A binder to this site must cover a largely helical surface on which nonpolar side chains lie beside charged ones, burying the former without stranding the latter away from water or a partner. The target is the transcriptional repressor NrdR of Treponema denticola. All structures and binding effects described here, however reasonable, are computed and have not been measured.

Target sequence: MRCPHCGNCDDKVMESRTLAQGDCIRRRRECLACGYRFTSYEHIEEKPFMVIKKDGRREPFDRKKLEKGIERALEKRPVSLNSIENIVTEIEDQAVLNSGLNKEIETTVLGEMVLSHLYSIDKVAYIRFASVYKQFSNLDEFVNEVKKVRK

Starting minibinder, 84 residues: GLLDELVDAMLEALAGGNPEAAVKRIKEIRDEIDDKDVKEQINLFLDNFEVYEKYKDKKKKKKKKQAERNMMKPVIFVLAKAQQ

Co-folded model of the target and the binder:
């Protein structure tokens, strides 16, 4: 873990303590470069909502799956990895809010969030994602989208 | 530019009123362009356009749909090139 004092990533764990029914581990760490001692907390990652697929199946939201889809659409485009990370975080936050009391979101709604962000950032990536995600039912849809982004 | 004109011609071939003139223009641009990757994409587009035209009025929807998908990728490639 990165030392907050010197930025070195090599440390040793001095002590581990389980908290709150085992849901959290507190670790006391010492930087091997500068000797600075600091505390870290380790939590089980929770999936805050379910994604409802087009066939009605439910699966937990997977941030890495979303990230990979966005990275594929932006392949060879002039968009930084930091920008991709920010977009994925923004979409995840929007999806949490949209999931409401049921903690569920339709995959189609999630896909439209991705398209909206890609449209503002890189119109070629928007078309790439739309062509796979929407599976255009006819050529007229595709032609109209390409004309839209060329304006 | 020439790449923008290529995209326009490809779109006209797909959904315009005069696909034969559009294909002719696409072939002319292929002869004028020096970029080998773009030429390869033009050839892919034209090959799949022939398949699409063969099956567009027939009930073999699987072959028609595959040709449509195979023509979209070249259009997207040229679009990305035109924006560089």
């Amino acid at each position: 873990m990165r030392c907050p004092h010197c930025g070195n990533c090599d440390d040793k764990v001095m002590e581990s303590r389980t908290l709150a029914q085992g849901d959290c581990i507190r670790r006391r760490r010492e930087c091997l470069a500068c000797g600075y001692r600091f505390t870290s907390y380790e939590h089980i990652e929770e999936k805050p909502f379910m994604v409802i697929k087009k066939d009605g199946r439910r699966e937990p939201f997977d941030r890495k799956k979303l990230e990979k889809g966005i990275e594929r659409a932006l392949e060879k485009r002039p968009v930084s990895l930091n920008s991709i990370e920010n977009i994925v975080t923004e979409i995840e936050d929007q999806a949490v809010l949209n999931s409401g009391l049921n903690k569920e979101i339709e995959t189609t709604v999630l896909g439209e969030m991705v398209l909206s962000h890609l449209y503002s950032i890189d119109k070629v990536a928007y078309i790439r994602f739309a062509s796979v995600y929407k599976q255009f039912s006819n050529l007229d849809e595709f032609v109209n989208e390409v004309k839209k982004v060329r304006k | 530019g020439l790449l923008d004109e290529l995209v326009d011609a490809m779109l006209e071939a797909l959904a315009g009123g005069n696909p034969e003139a559009a294909v002719k223009r696409i072939k002319e641009i292929r002869d004028e362009i020096d970029d080998k990757d773009v030429k390869e994409q033009i050839n892919l587009f034209l090959d799949n356009f022939e398949v699409y035209e063969k099956y567009k009025d027939k009930k073999k929807k699987k072959k028609k749909k595959q040709a449509e998908r195979n023509m979209m990728k070249p259009v997207i490639f040229v679009l990305a090139k035109a924006q560089q």

In the starting model, binder helix 1 lays Leu11, Leu14 and Ala15 along the target helix bearing Leu139, Phe142, Val143, Val146 and Lys147, while binder Asp4, Val7 and Asp8 gather around target Arg150. On binder helix 4, Met72, Val75 and Ile76 meet target Phe142, and Ala80 reaches target Val124.

## Variant 1: Tyr52Glu

Tyr52Glu, in binder helix 3, lowers predicted affinity. The tyrosine rests against target Leu139, whereas the glutamate forms a salt bridge with target Arg150 in a different binding pose. The new charge pair thus belongs to a rearranged complex and is not simply added to the existing interface. The starting design is kept.

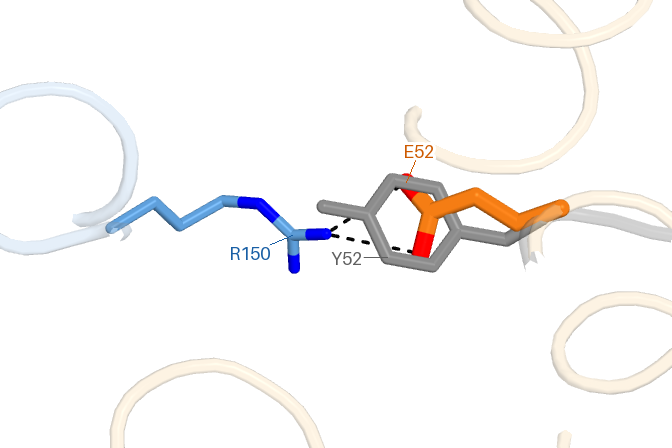
Tyr52Glu and target Arg150, with the old binder superimposed on the new pose, the old side chain gray, the new one orange and target residues blue. Dashes in these pictures mark polar contacts in a single prediction; some don't hold up in repeat predictions, and the text doesn't count them.

## Variant 2: Leu14Tyr and Met72Trp

Together, Leu14Tyr in helix 1 and Met72Trp in helix 4 bring a large predicted loss. Both original side chains touch target Phe142, with Leu14 also reaching target Leu139 and Val143, and Met72 target Phe136. The variant cannot be placed reliably. Larger rings may overfill this shared space, but neither edit can be blamed separately.

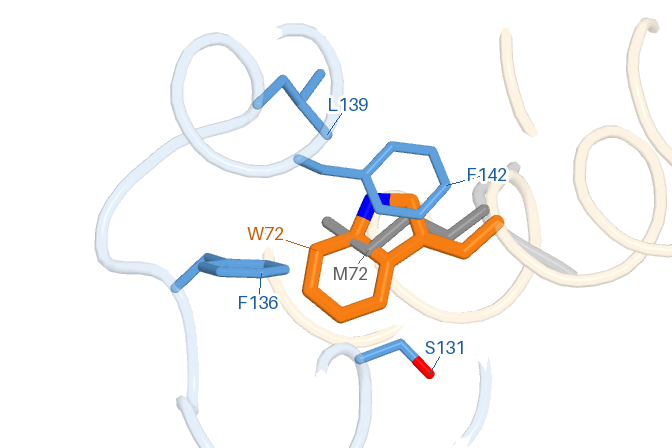
Met72Trp with target Ser131, Phe136, Leu139 and Phe142.

## Variant 3: Gln83Trp

Gln83Trp, near the end of helix 4, leaves predicted affinity essentially unchanged. Glutamine only grazes target Arg77 and Val124, while tryptophan lies against target Lys123, Val124, Val149 and Arg150. The broader contact yields no evident benefit, and the edit is not carried forward.

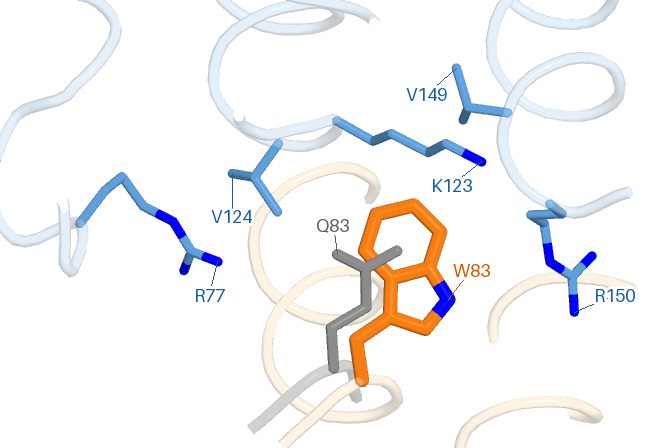
Gln83Trp with target Arg77, Lys123, Val124, Val149 and Arg150.

## Variant 4: Val7Gln

Val7Gln in helix 1 is strongly disfavored by the calculation. Valine sits against target Arg150, and with glutamine no dependable binding pose emerges. Arginine has a hydrocarbon stem beneath its charged tip, which a compact nonpolar neighbor probably supports better than a flexible amide does.

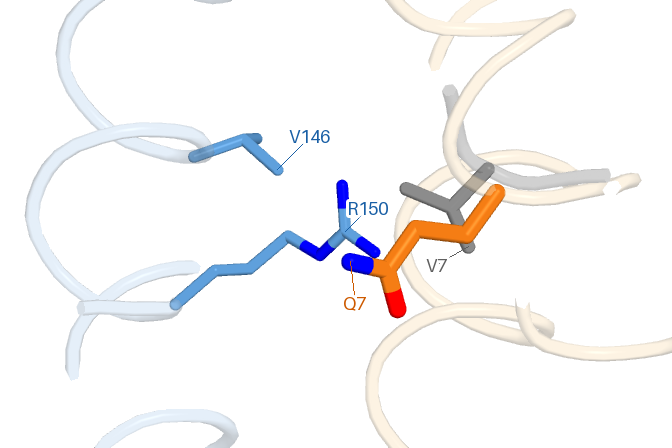
Val7Gln, superimposed on the earlier pose, with target Val146 and Arg150.

## Variant 5: Asp8Leu

With Asp8Leu, the modelled interface deteriorates sharply. This helix 1 aspartate forms a salt bridge with target Arg150, which leucine cannot do, and the variant's placement becomes uncertain. The charge pair appears important even though binder Asp4 remains available to the same arginine.

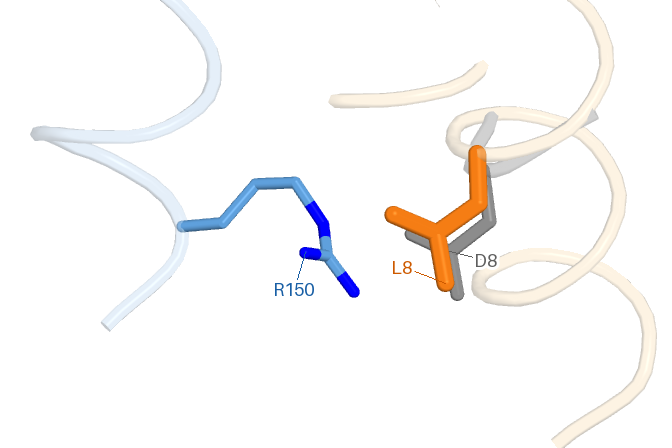
Asp8Leu with target Arg150.

## Variant 6: Leu11Trp and Leu14Gln

Predicted affinity is much lower when Leu11Trp and Leu14Gln are combined. The leucines form a nonpolar strip on helix 1, with Leu11 against target Val143, Val146 and Lys147, and Leu14 against target Leu139, Phe142 and Val143. No reliable complex is obtained. Bulk at position 11, polarity at position 14, or both could be responsible.

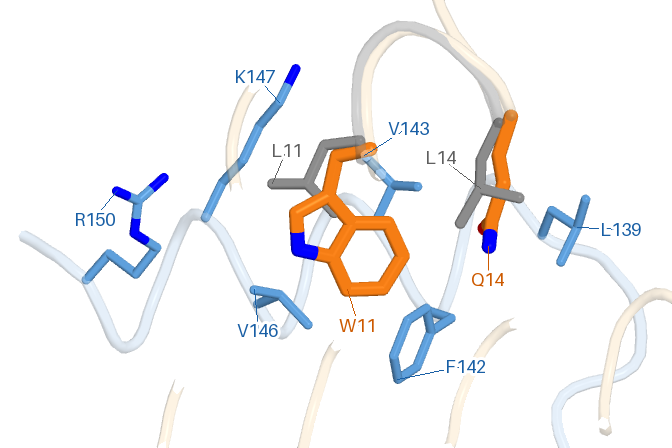
Leu11Trp and Leu14Gln, superimposed on the earlier pose, with target Leu139, Phe142, Val143, Val146, Lys147 and Arg150.

## Variant 7: Leu79Asp and Ala80Val

The helix 4 pair Leu79Asp and Ala80Val produces a large predicted loss. Originally Leu79 leans on target Arg150 and Ala80 on target Val124; afterwards the pose is uncertain. Aspartate removes nonpolar surface and may be poorly placed to pair with the arginine, while valine adds bulk. Both are also weaker helix formers, and their effects cannot be separated here.

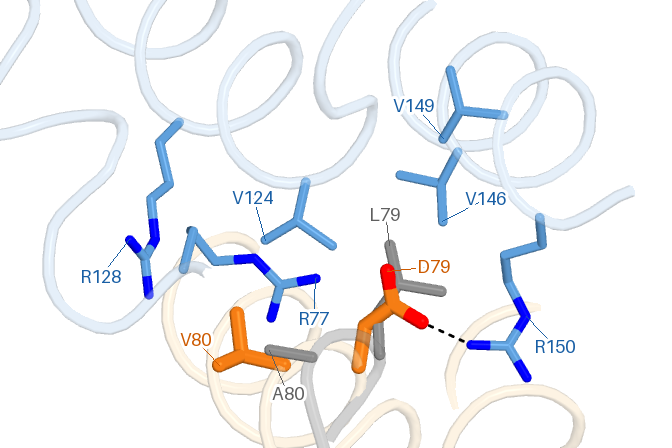
Leu79Asp and Ala80Val with target Arg77, Val124, Arg128, Val146, Val149 and Arg150.

## Variant 8: Tyr52Phe

Tyr52Phe is neither favored nor disfavored by the calculation. Phenylalanine preserves the contact with target Leu139, so the tyrosine hydroxyl seems dispensable. Taken with the loss for glutamate, this suggests that the ring is the useful part of binder residue 52. Tyrosine is retained.

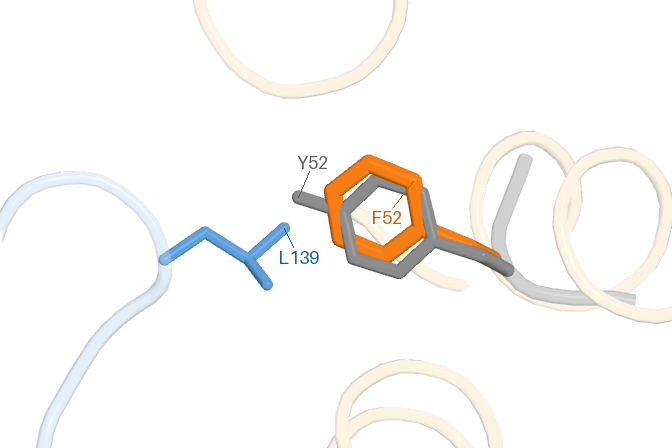
Tyr52Phe with target Leu139.

## Variant 9: Ile76Arg

Ile76Arg in helix 4 lowers predicted affinity steeply. Isoleucine nestles among target Ile127, Arg128 and Phe142, and the arginine variant has no well-defined placement. A long cationic side chain is likely ill suited to a mostly nonpolar patch that already has a positive charge beside it.

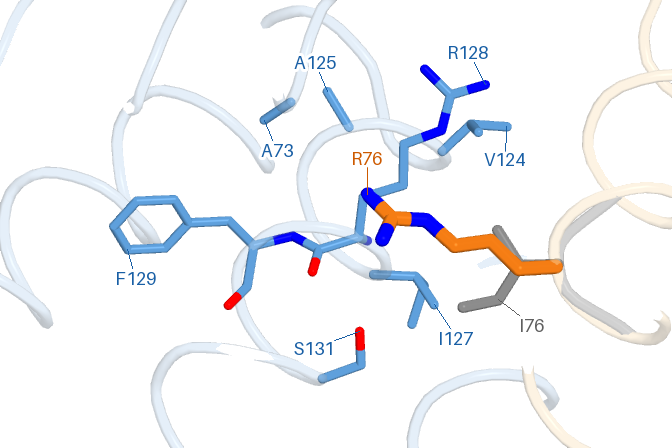
Ile76Arg, superimposed on the earlier pose, with target residues including Val124, Ile127, Arg128 and Ser131.

## Variant 10: Leu14Trp and Tyr52Trp

The calculation strongly disfavors Leu14Trp combined with Tyr52Trp. Both original residues contact target Leu139, where two indole rings may not fit, although the variant's pose is too uncertain to show this. Each pair that has enlarged Leu14 or made it polar has fared badly, but none isolates that edit. The starting design remains the best so far.

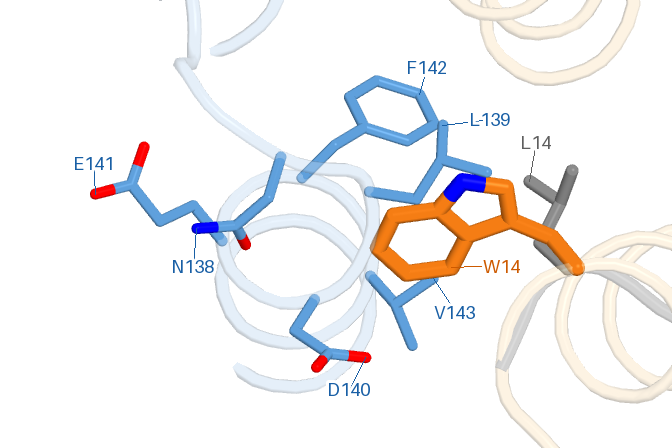
Leu14Trp, superimposed on the earlier pose, with target residues Asn138 through Val143.

## Variant 11: Gln83Asp

Gln83Asp gives a predicted gain. Where glutamine made only glancing contact, aspartate forms a salt bridge with target Arg77, in a loop, and settles against target Val124. Since tryptophan made no difference here, complementary charge appears more valuable than added surface at this end of helix 4. This variant becomes the best design so far.

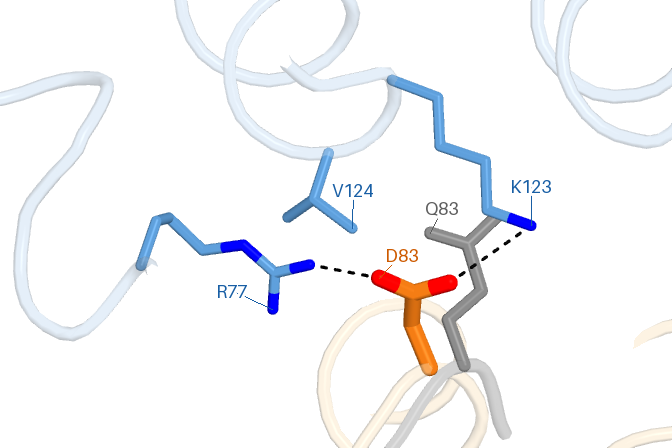
Gln83Asp with target Arg77, Lys123 and Val124.

## Variant 12: Ala80Glu

Adding Ala80Glu lowers predicted affinity. In the best design so far, the alanine just brushes target Arg77, Val124 and Arg128. Glutamate contacts that valine more fully and forms a salt bridge with target Arg128, so the contacts alone do not explain the loss. Partial burial of the carboxylate or repulsion from binder Asp83 may offset them. Alanine stays.

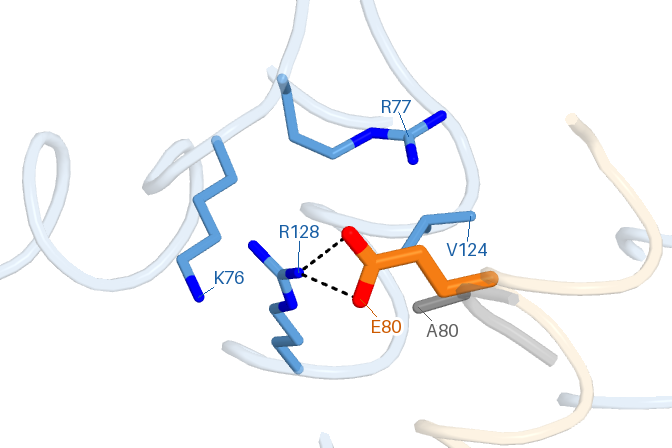
Ala80Glu with target Lys76, Arg77, Val124 and Arg128.

## Variant 13: Arg69Met

The modelled interface is about as good with Arg69Met as without it. This helix 4 arginine has no persistent partner on the target, and methionine merely skims target Ser131. The position seems peripheral, and the edit is not kept.

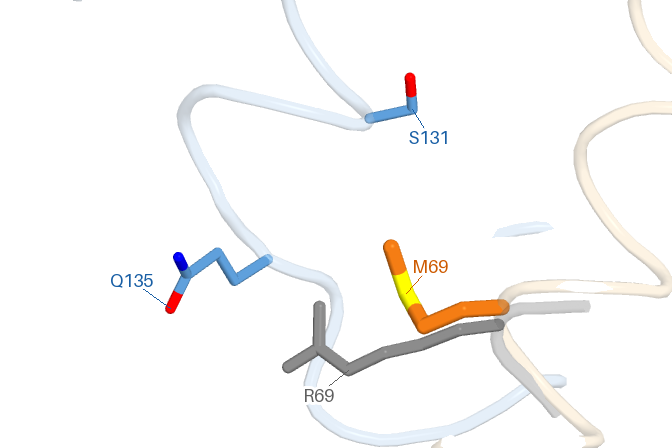
Arg69Met with target Ser131 and Gln135.

## Variant 14: Leu14Val and Glu68Met

With Leu14Val and Glu68Met together, the modelled interface improves. The smaller Val14 still meets target Leu139 and Val143 but no longer reaches target Phe142. On helix 4, Met68 keeps the glutamate's contact with target Leu139 and adds target Asn138. Elsewhere, binder Met71 comes against target Leu139, and binder Lys65 loses a hydrogen bond to the backbone of target Ser137.

A more nonpolar enclosure of target Leu139 plausibly outweighs the lost contacts, though neither edit can be credited alone. Both join Gln83Asp in the best design so far.

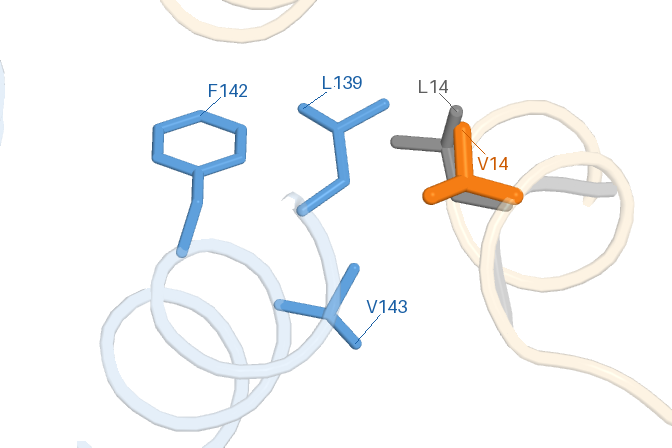
Leu14Val with target Leu139, Phe142 and Val143.

## Variant 15: Leu79Ile and Asp83Leu

Leu79Ile with Asp83Leu is disfavored by the calculation. Residue 79 shifts from target Arg150 to target Ile127 and Val146, while residue 83 trades its salt bridge with target Arg77 for a faint touch on target Val124. Binder Ala80 gains contact with that valine, and binder Met71 parts from target Leu139. Loss of the salt bridge is a likely contributor, given variant 11, but is not isolated. Neither edit is retained.

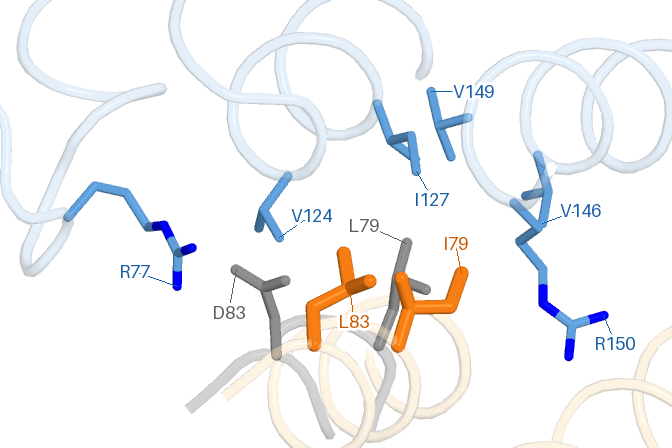
Leu79Ile and Asp83Leu with target Arg77, Val124, Ile127, Val146, Val149 and Arg150.

## Variant 16: Met68Phe and Ala80Glu

Combining Met68Phe and Ala80Glu causes a large predicted loss. Phenylalanine keeps the methionine's contacts with target Asn138 and Leu139 and adds target Phe136 and Phe142. Glutamate replaces the alanine's light touches with salt bridges to target Arg77 and Arg128 and closer contact with target Val124. These richer contacts do not account for the outcome. Ala80Glu was already unfavorable alone in an earlier background, and the rigid ring may add strain.

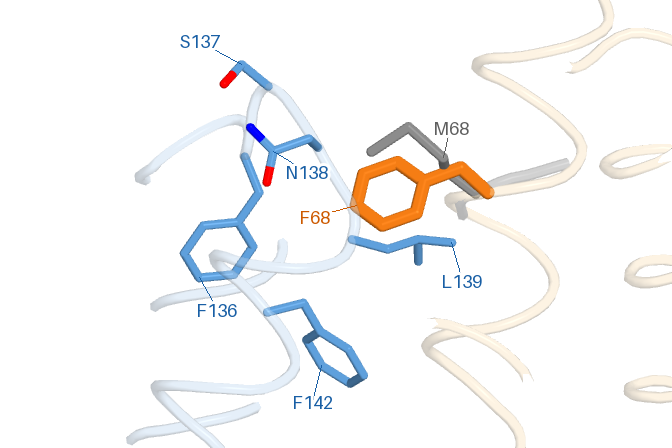
Met68Phe with target Phe136, Ser137, Asn138, Leu139 and Phe142.

## Variant 17: Met71Phe

For Met71Phe in helix 4, predicted affinity is lower. Either side chain touches target Leu139, so no lost partner explains the difference. Flexible methionine may adapt to this surface more easily than a flat ring, and it is kept.

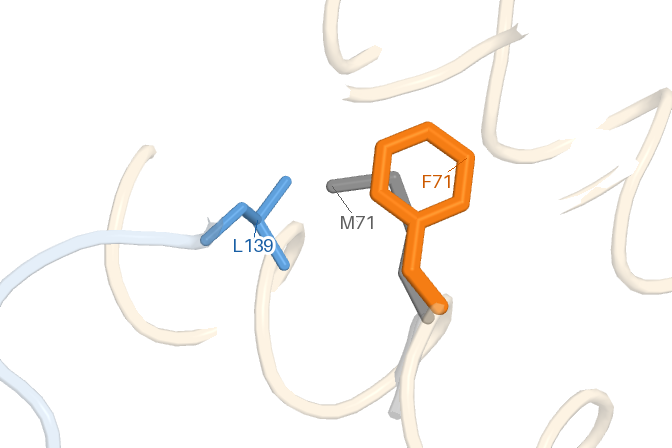
Met71Phe with target Leu139.

## Variant 18: Leu11Glu

Leu11Glu in helix 1 is favored by the calculation. In the best design so far, leucine contacts target Val143 and Val146. Glutamate gives up the latter, lies along target Val143 and Lys147, and forms a salt bridge with target Arg150. Binder Ala80 also closes against target Val124. The glutamate's methylene groups probably preserve some nonpolar contact while delivering a charge to the arginine. The edit is carried forward.

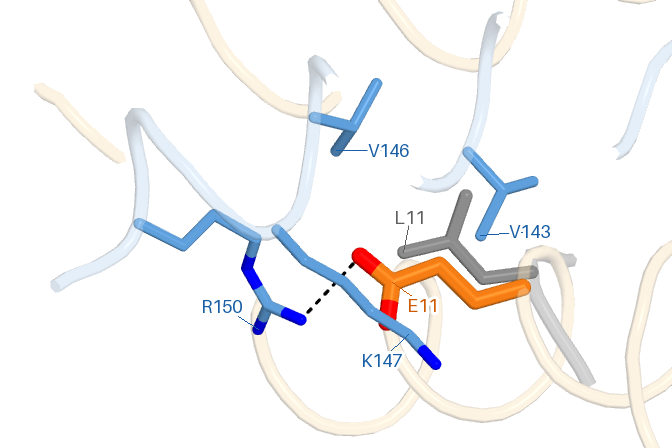
Leu11Glu with target Val143, Val146, Lys147 and Arg150.

## The final design and the target's preferences

The best design overall is variant 18, which carries Leu11Glu, Leu14Val, Glu68Met and Gln83Asp. Its predicted affinity is much higher than that of the starting design, and its interface is modelled with confidence.

Final sequence: GLLDELVDAMEEAVAGGNPEAAVKRIKEIRDEIDDKDVKEQINLFLDNFEVYEKYKDKKKKKKKKQAMRNMMKPVIFVLAKADQ

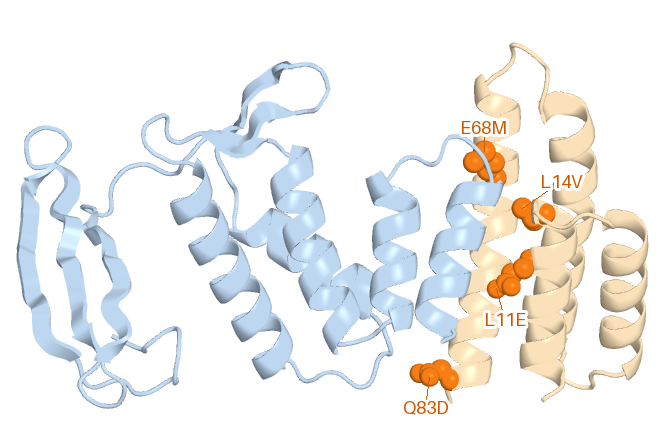
The whole final complex, with the target pale blue, the binder pale orange and side chains that differ from the start as orange spheres.

The predictions favor a nonpolar center with carefully placed acids at its margins. On helix 1, binder Asp4, Asp8 and Glu11 pair with target Arg150, while Val7, joined by Leu79 from helix 4, gives that arginine nonpolar support. Single edits support the acids at positions 8 and 11 and the valine at position 7. Near the end of helix 4, an acid at position 83 is favored opposite target Arg77.

In the center, the models favor nonpolar side chains of moderate size. Binder Val14, Met68 and Met71 surround target Leu139, together with tyrosine or phenylalanine at position 52. Binder Met72, Val75 and Ile76 cover target Phe142, and a small alanine at position 80 suits the approach to target Val124.

The predictions argue against glutamine at binder position 7, removal of the acid at 8, glutamate at 52 or 80, arginine at 76 and phenylalanine at 71. Aromatic replacements at 14, 68 and 72 also look unfavorable, although that evidence comes only from paired edits. Extra contacts are not enough by themselves: the favored designs add charge opposite target Arg77 and Arg150 while keeping the center nonpolar and, apparently, uncrowded.